Researcher: The target is a bacterial ribonuclease HI family protein: MRKLYLYTDGASLGNPGPAGIGIILKDEEGKVLKQLGEPIGVATNNEAEYQALLRGLEEAIRCGVEHLVWYTDSELLARQWQGKYTVRSPNLRVLFQKARQLASRIPRMEVYHQAREHNHAADRLARKAARRVQSAP

The starting nanobody, numbered sequentially along its chain, is: EVQLVESGGGVVQPGGSLRLSCVASRITVSTSSMAWYRQTPGNQRDWLATIKSSGRIFYADSVKGRFTVSRDNAKNTVYLQMNSLRPEDTALYYCRDDDRDYWGQGTLVTVSS

Modeller: However plausible, the structures and binding effects here are computed, not measured.

Researcher: What's the likely effect of p.Thr31Phe + p.Asp99Tyr?

Modeller: A predicted gain in binding. In CDR3, Asp99 forms a salt bridge with the target's Arg100, whereas Tyr99 lies against both that arginine and the target's Trp81. In CDR1, Thr31 has no stable contact, and Phe31 just grazes the same arginine. Framework Tyr37 stops packing against target Arg108. Burying a ring may be worth more than the charge pair, but the replacements share the credit. This mutant becomes the template.

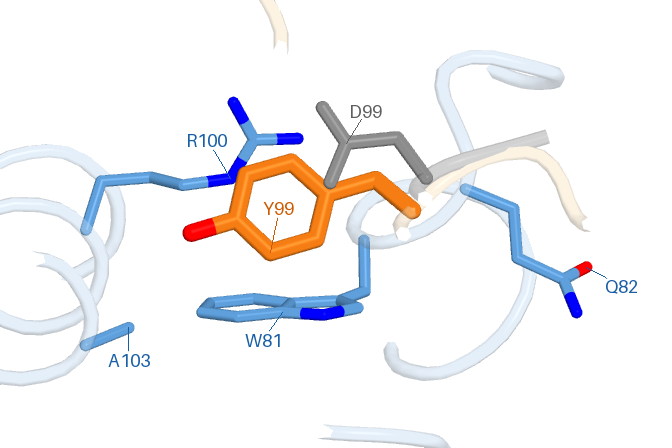
The p.Asp99Tyr site with target Trp81, Gln82, Arg100 and Ala103, showing the old side chain in gray, the new in orange and the target in blue. Dashes in these pictures mark polar contacts in a single prediction; only those that persist from model to model count as bonds in the text.

Researcher: In which direction does p.Ser54Tyr + p.Ile57Leu push binding?

Modeller: Upward, by prediction. Both sit in CDR2. Ser54 only brushes the target's Ser104, while Tyr54 rests on Gln101 and Ser104 along the target's helix. Position 57 makes no lasting contact with either side chain. The added surface could help, though neither replacement is isolated. Both join the template.

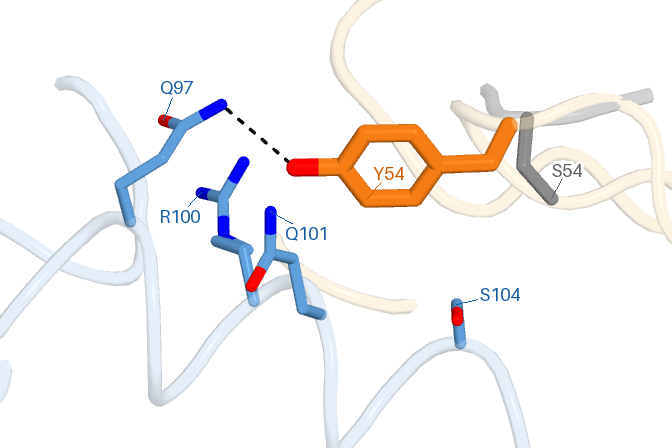
The p.Ser54Tyr site with target Gln97, Arg100, Gln101 and Ser104.

Researcher: Suppose someone swapped in p.Tyr99Lys. Would that be an upgrade?

Modeller: No, a large predicted downgrade, with no reliable bound arrangement. Lysine removes the ring lying against target Trp81 and Arg100 and would bring a positive charge toward that arginine. Either could contribute.

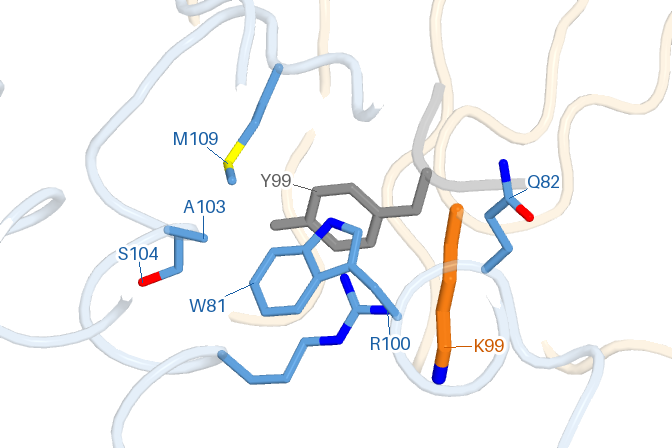
The p.Tyr99Lys site with target Trp81, Arg100 and their neighbours.

Researcher: Would p.Arg96His disrupt binding?

Modeller: Yes, binding is expected to weaken. Arg96 in CDR3 sits near the target's like-charged Arg108 but also forms a salt bridge with its Glu110. The shorter, mostly neutral histidine holds no steady contact. The bridge apparently outweighs the repulsion, so Arg96 stays.

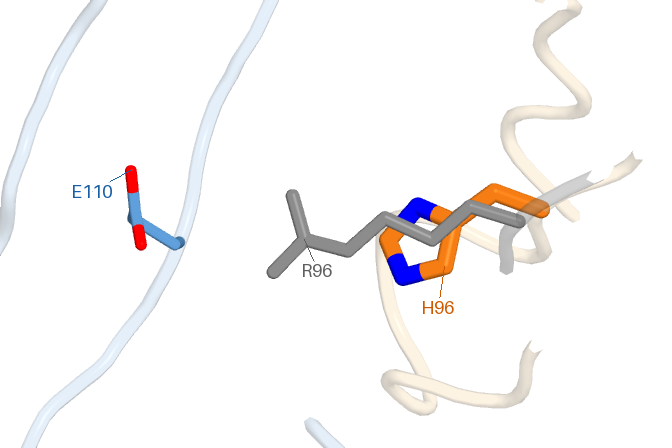
The p.Arg96His site with target Glu110.

Researcher: Would p.Tyr54Ser + p.Tyr99Pro make the binder better?

Modeller: Probably not; it looks far worse in the prediction, and its placement is uncertain. Gone are the ring against target Gln101 and Ser104 and the ring against target Trp81 and Arg100. Proline also restricts the backbone and may reshape CDR3. The two effects can't be separated.

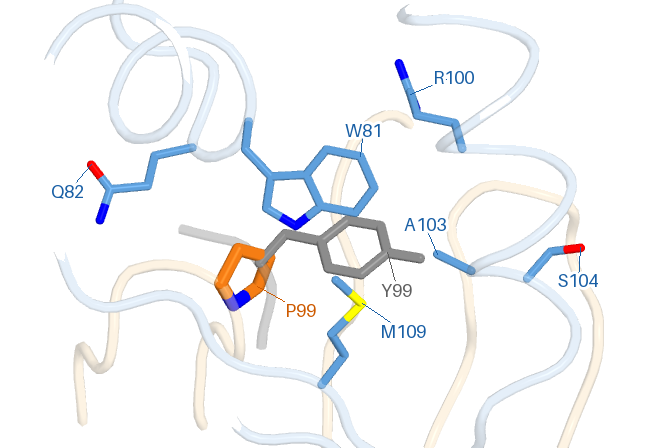
The p.Tyr99Pro site with target Trp81, Gln82 and Arg100.

Researcher: True or false: with p.Asp98His, the binder no longer binds as well as the template.

Modeller: True, it is predicted to bind much less well. Asp98 in CDR3 lightly skims the target from Pro107 to Glu110, while His98 presses on Arg108. A small acid may suit the space beside that arginine better than a ring, but the contacts don't explain so large a drop.

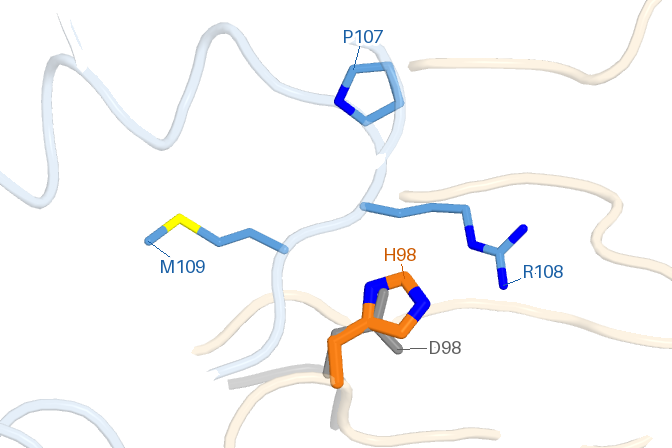
The p.Asp98His site with target Pro107, Arg108 and Met109.

Researcher: What's the likely effect of p.Tyr99Ser?

Modeller: Likely a large loss in binding, and no convincing complex emerges. Serine keeps a hydroxyl, but on a side chain presumably too short to cover target Trp81 and Arg100 as tyrosine does.

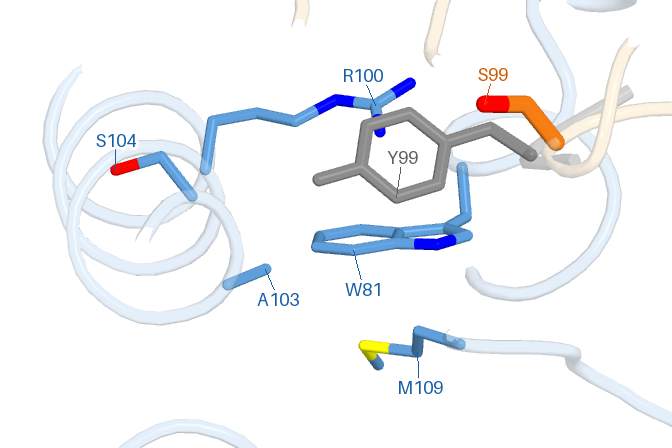
The p.Tyr99Ser site with target Trp81, Arg100 and Met109.

Researcher: In which direction does p.Phe31Gly + p.Tyr99Phe push binding?

Modeller: Steeply downward in the model, with no trustworthy pose. In the template, the backbone of Phe31 hydrogen-bonds to target Arg100, and glycine could loosen that stretch of CDR1. Phe99 keeps the ring that meets target Trp81 and Arg100 but lacks the hydroxyl. Either replacement could be responsible.

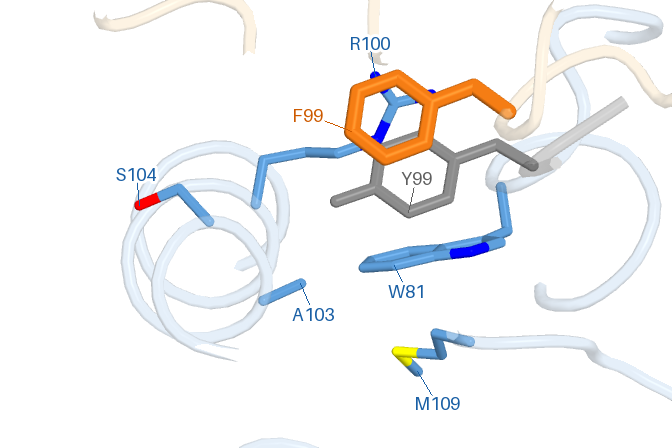
The p.Tyr99Phe site with target Trp81, Arg100 and Ala103.

Researcher: Suppose someone swapped in p.Ser33His + p.Tyr99Phe. Would that be an upgrade?

Modeller: No, a severe computed downgrade, again without a dependable pose. Ser33 in CDR1 just reaches the target's Pro107, and histidine might crowd that spot. Both mutants carrying Phe99 fare badly, which hints that the hydroxyl matters, but each has a second replacement that could explain it.

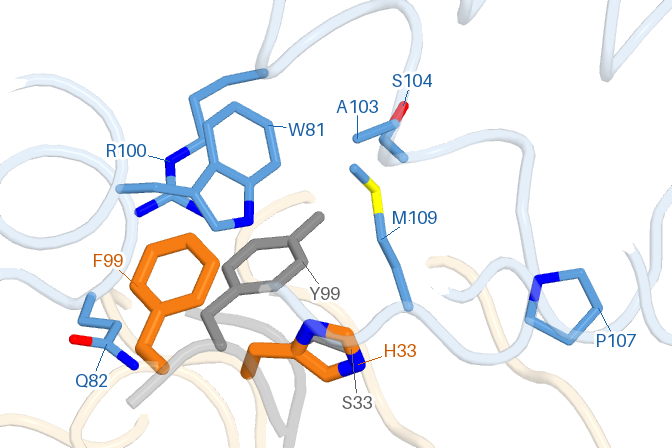
The p.Ser33His + p.Tyr99Phe sites with target Trp81, Arg100 and Pro107.

Researcher: Would p.Tyr99Asp disrupt binding?

Modeller: Yes, the prediction has it badly disrupted. The original aspartate regains its salt bridge with target Arg100 but gives up the packing against that residue and Trp81. This reversion isolates position 99 and shows that the template favors tyrosine over the charge pair. Exposed salt bridges often yield little because water competes for both charges.

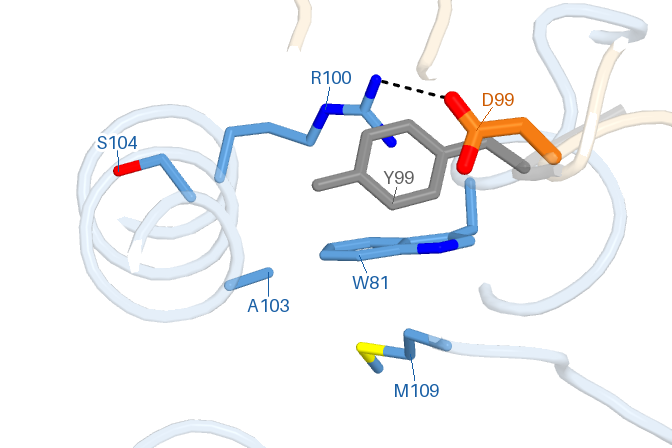
The p.Tyr99Asp site with target Trp81, Arg100 and Ser104.

Researcher: Would p.Ser33Leu + p.Lys52Leu make the binder better?

Modeller: Probably not; predicted binding is far worse, and the binder finds no clear position. Lys52 in CDR2 lies against target Ser104 and hydrogen-bonds to the backbone of Ala103 and Ile106, where the target's helix ends. Free carbonyls at such an end suit a positive amine, which leucine lacks. Leu33 also adds bulk near target Pro107, so the blame can't be assigned.

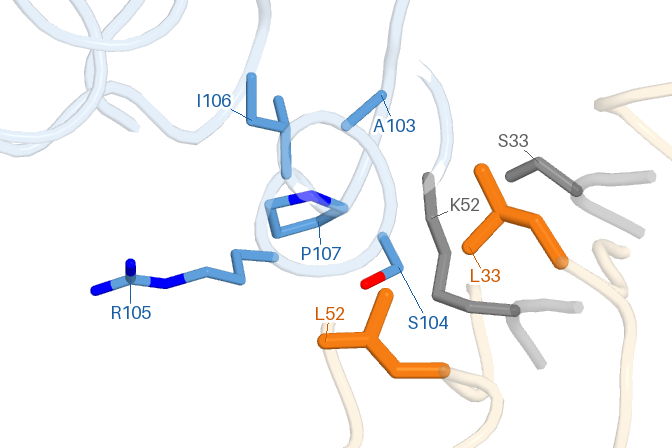
The p.Ser33Leu + p.Lys52Leu sites with target Ala103 through Pro107.

Researcher: True or false: with p.Tyr99Trp, the binder no longer binds as well as the template.

Modeller: True, expected binding falls sharply. Trp99 still meets target Trp81 and Arg100 and adds Ala103, while the binder's Lys52 gains target Pro107. However, the backbone of Phe31 loses its hydrogen bond to target Arg100, and the binder's own Arg100 loses one to the backbone of target Gln82. The larger ring seems to displace its neighbours.

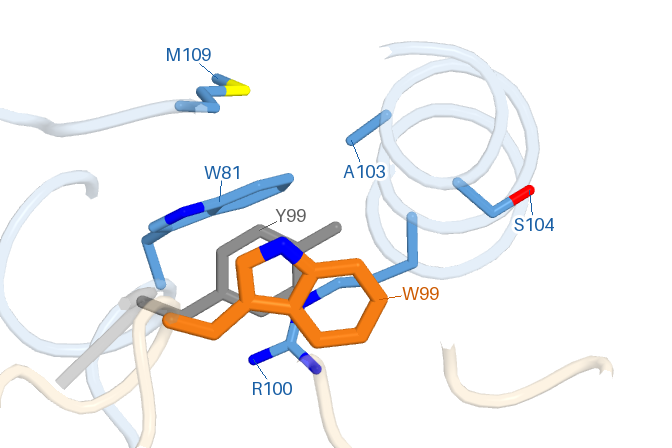
The p.Tyr99Trp site with target Trp81, Arg100 and Ala103.

Researcher: What's the likely effect of p.Arg100Val in the binder?

Modeller: Likely a gain in binding. This CDR3 arginine leans on target Gln82 and hydrogen-bonds to its backbone. Valine keeps only the packing, but Tyr99 now bonds to Gln82 through its own backbone and reaches target Met109, while Arg96 settles against target Glu110. A compact, uncharged side chain may let the loop seat better. Val100 enters the template.

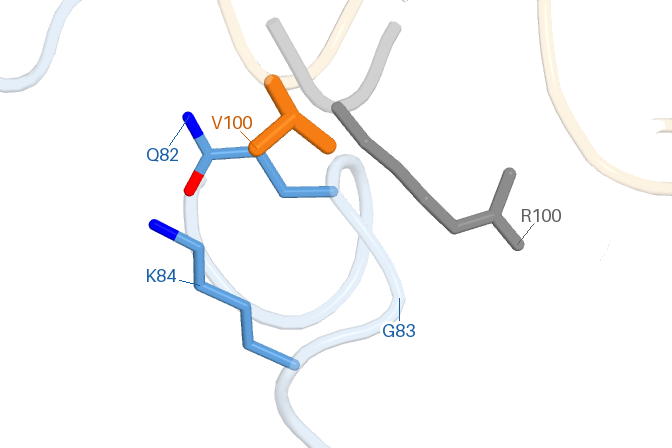
The p.Arg100Val site with target Gln82, Gly83 and Lys84.

Researcher: In which direction does p.Phe31Leu + p.Asp98Trp push binding?

Modeller: Far downward, by prediction, with no credible pose. Leucine removes the ring from the residue whose backbone bonds to target Arg100. Tryptophan puts a bulky ring where Asp98 skims target Arg108, Met109 and Glu110. Crowding there would fit the His98 result, though Leu31 may contribute too.

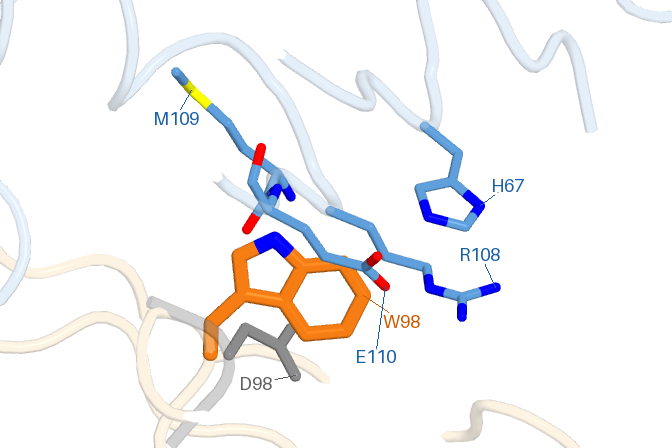
The p.Asp98Trp site, laid onto the template's pose, with target His67, Arg108, Met109 and Glu110.

Researcher: Suppose someone swapped in p.Tyr54Val. Would that be an upgrade?

Modeller: Yes, a predicted upgrade. Tyr54 by now lies along target Arg100, Gln101 and Ser104, whereas valine merely grazes Ser104. Contacts alone don't explain the gain, but the ring is evidently dispensable in this template. Val54 is carried forward.

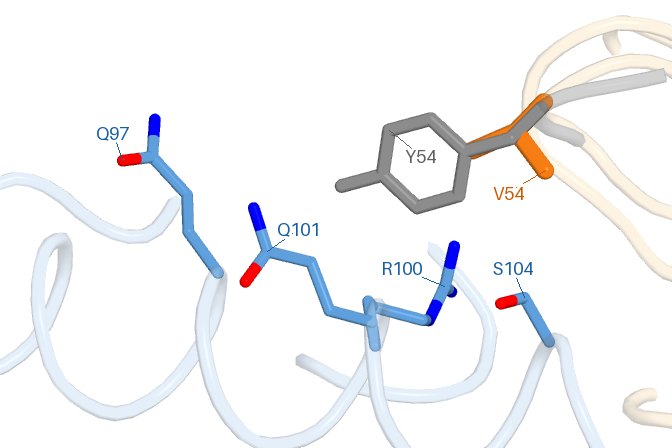
The p.Tyr54Val site with target Gln97, Arg100, Gln101 and Ser104.

Researcher: Would p.Val54Phe disrupt binding?

Modeller: Yes, severely in the model. Phe54 extends valine's light touch on target Ser104 into packing against Arg100, Gln101 and Ser104. Meanwhile, the binder's Phe31 loses its packing against target Gly83, Phe96 and Arg100. The two rings may compete around that arginine. This could also explain why valine improves on tyrosine, although Tyr54 belongs to an improved pair in an earlier setting.

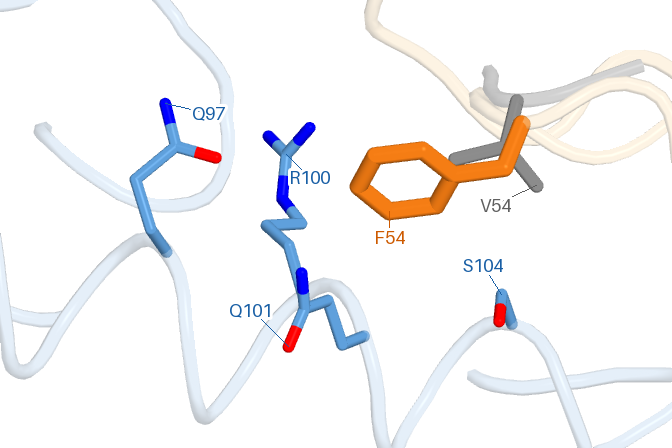
The p.Val54Phe site with target Gln97, Arg100, Gln101 and Ser104.

Researcher: Would p.Phe31Asp make the binder better?

Modeller: Probably not; the prediction looks worse. Asp31 keeps the backbone hydrogen bond to target Arg100 but loses the packing against Gly83, Phe96 and Arg100, and forms no salt bridge. The binder's Arg56 gains a hydrogen bond to target Ser104, while Tyr99 loses target Met109 and its bond to Gln82. The ring appears to cover this patch and help steady CDR3.

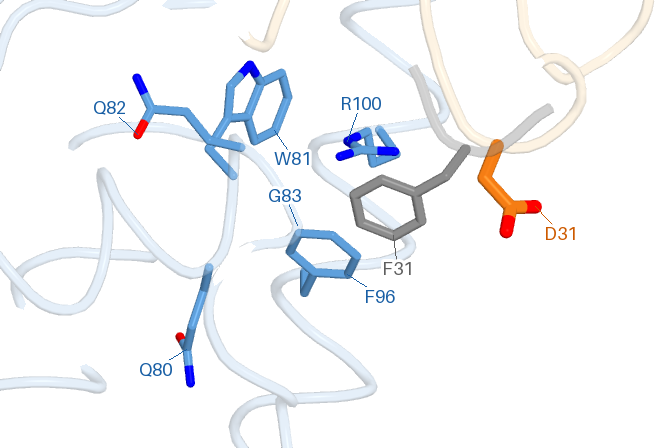
The p.Phe31Asp site with target Gly83, Phe96 and Arg100.

Researcher: True or false: with p.Tyr99Met, the binder no longer binds as well as the template.

Modeller: True, computed binding is far weaker. Met99 retains target Trp81, Met109 and the backbone bond to Gln82, and adds packing against Gln82, Glu110 and Val111, but leaves the target's Arg100. The binder's Phe31 also stops packing on that arginine, and Val100 comes off target Gln82. A flexible chain seems unable to organize this site as tyrosine does.

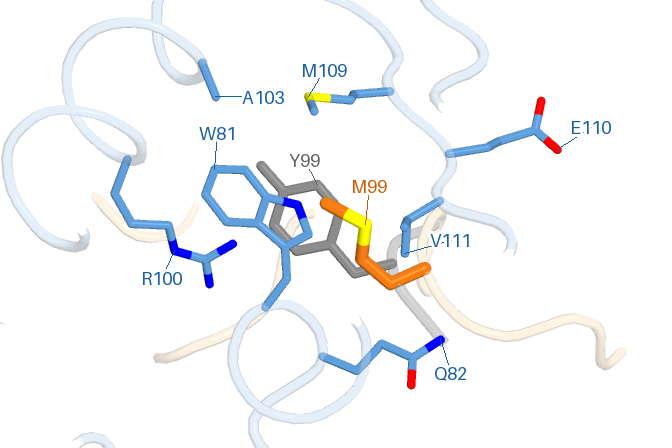
The p.Tyr99Met site with target Trp81, Arg100, Met109 and Val111.

Researcher: Which design is best overall?

Modeller: The template carrying p.Thr31Phe + p.Ser54Val + p.Ile57Leu + p.Asp99Tyr + p.Arg100Val. It is predicted to bind far better than the start, with a confidently modelled interface: EVQLVESGGGVVQPGGSLRLSCVASRITVSFSSMAWYRQTPGNQRDWLATIKSVGRLFYADSVKGRFTVSRDNAKNTVYLQMNSLRPEDTALYYCRDDYVDYWGQGTLVTVSS

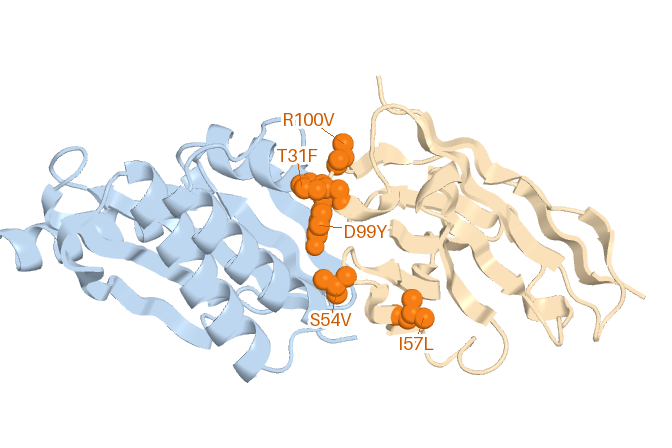
The final complex, with the target pale blue, the binder pale orange and side chains that differ from the start as orange spheres.

Researcher: What does this target want from a binder?

Modeller: The predictions favor two rings around the target's Arg100: Tyr99, which also meets target Trp81 and Met109, and Phe31, which also covers target Gly83 and Phe96. No alternative at 99 matches tyrosine, though phenylalanine appears only in pairs. Nearby, they favor compact valines at binder positions 54 and 100. At 96 they prefer arginine, bridging to target Glu110, and at 98 aspartate over a ring.

The modelled interface also rests on Lys52 bonding to the backbone at the target helix's end, probably needing its amine. Thr50 and Arg56 bond to the target's backbone, while aromatic Tyr37, Trp47 and Phe58 cover its Arg105 to Arg108 stretch. Those five are never varied, and Leu57 has no demonstrated role.

The predictions argue against trading either central ring for an acid, against a ring at 54 and, less certainly, against bulk at 33. Above all, they disfavor extra contacts at one position that cost its neighbours theirs.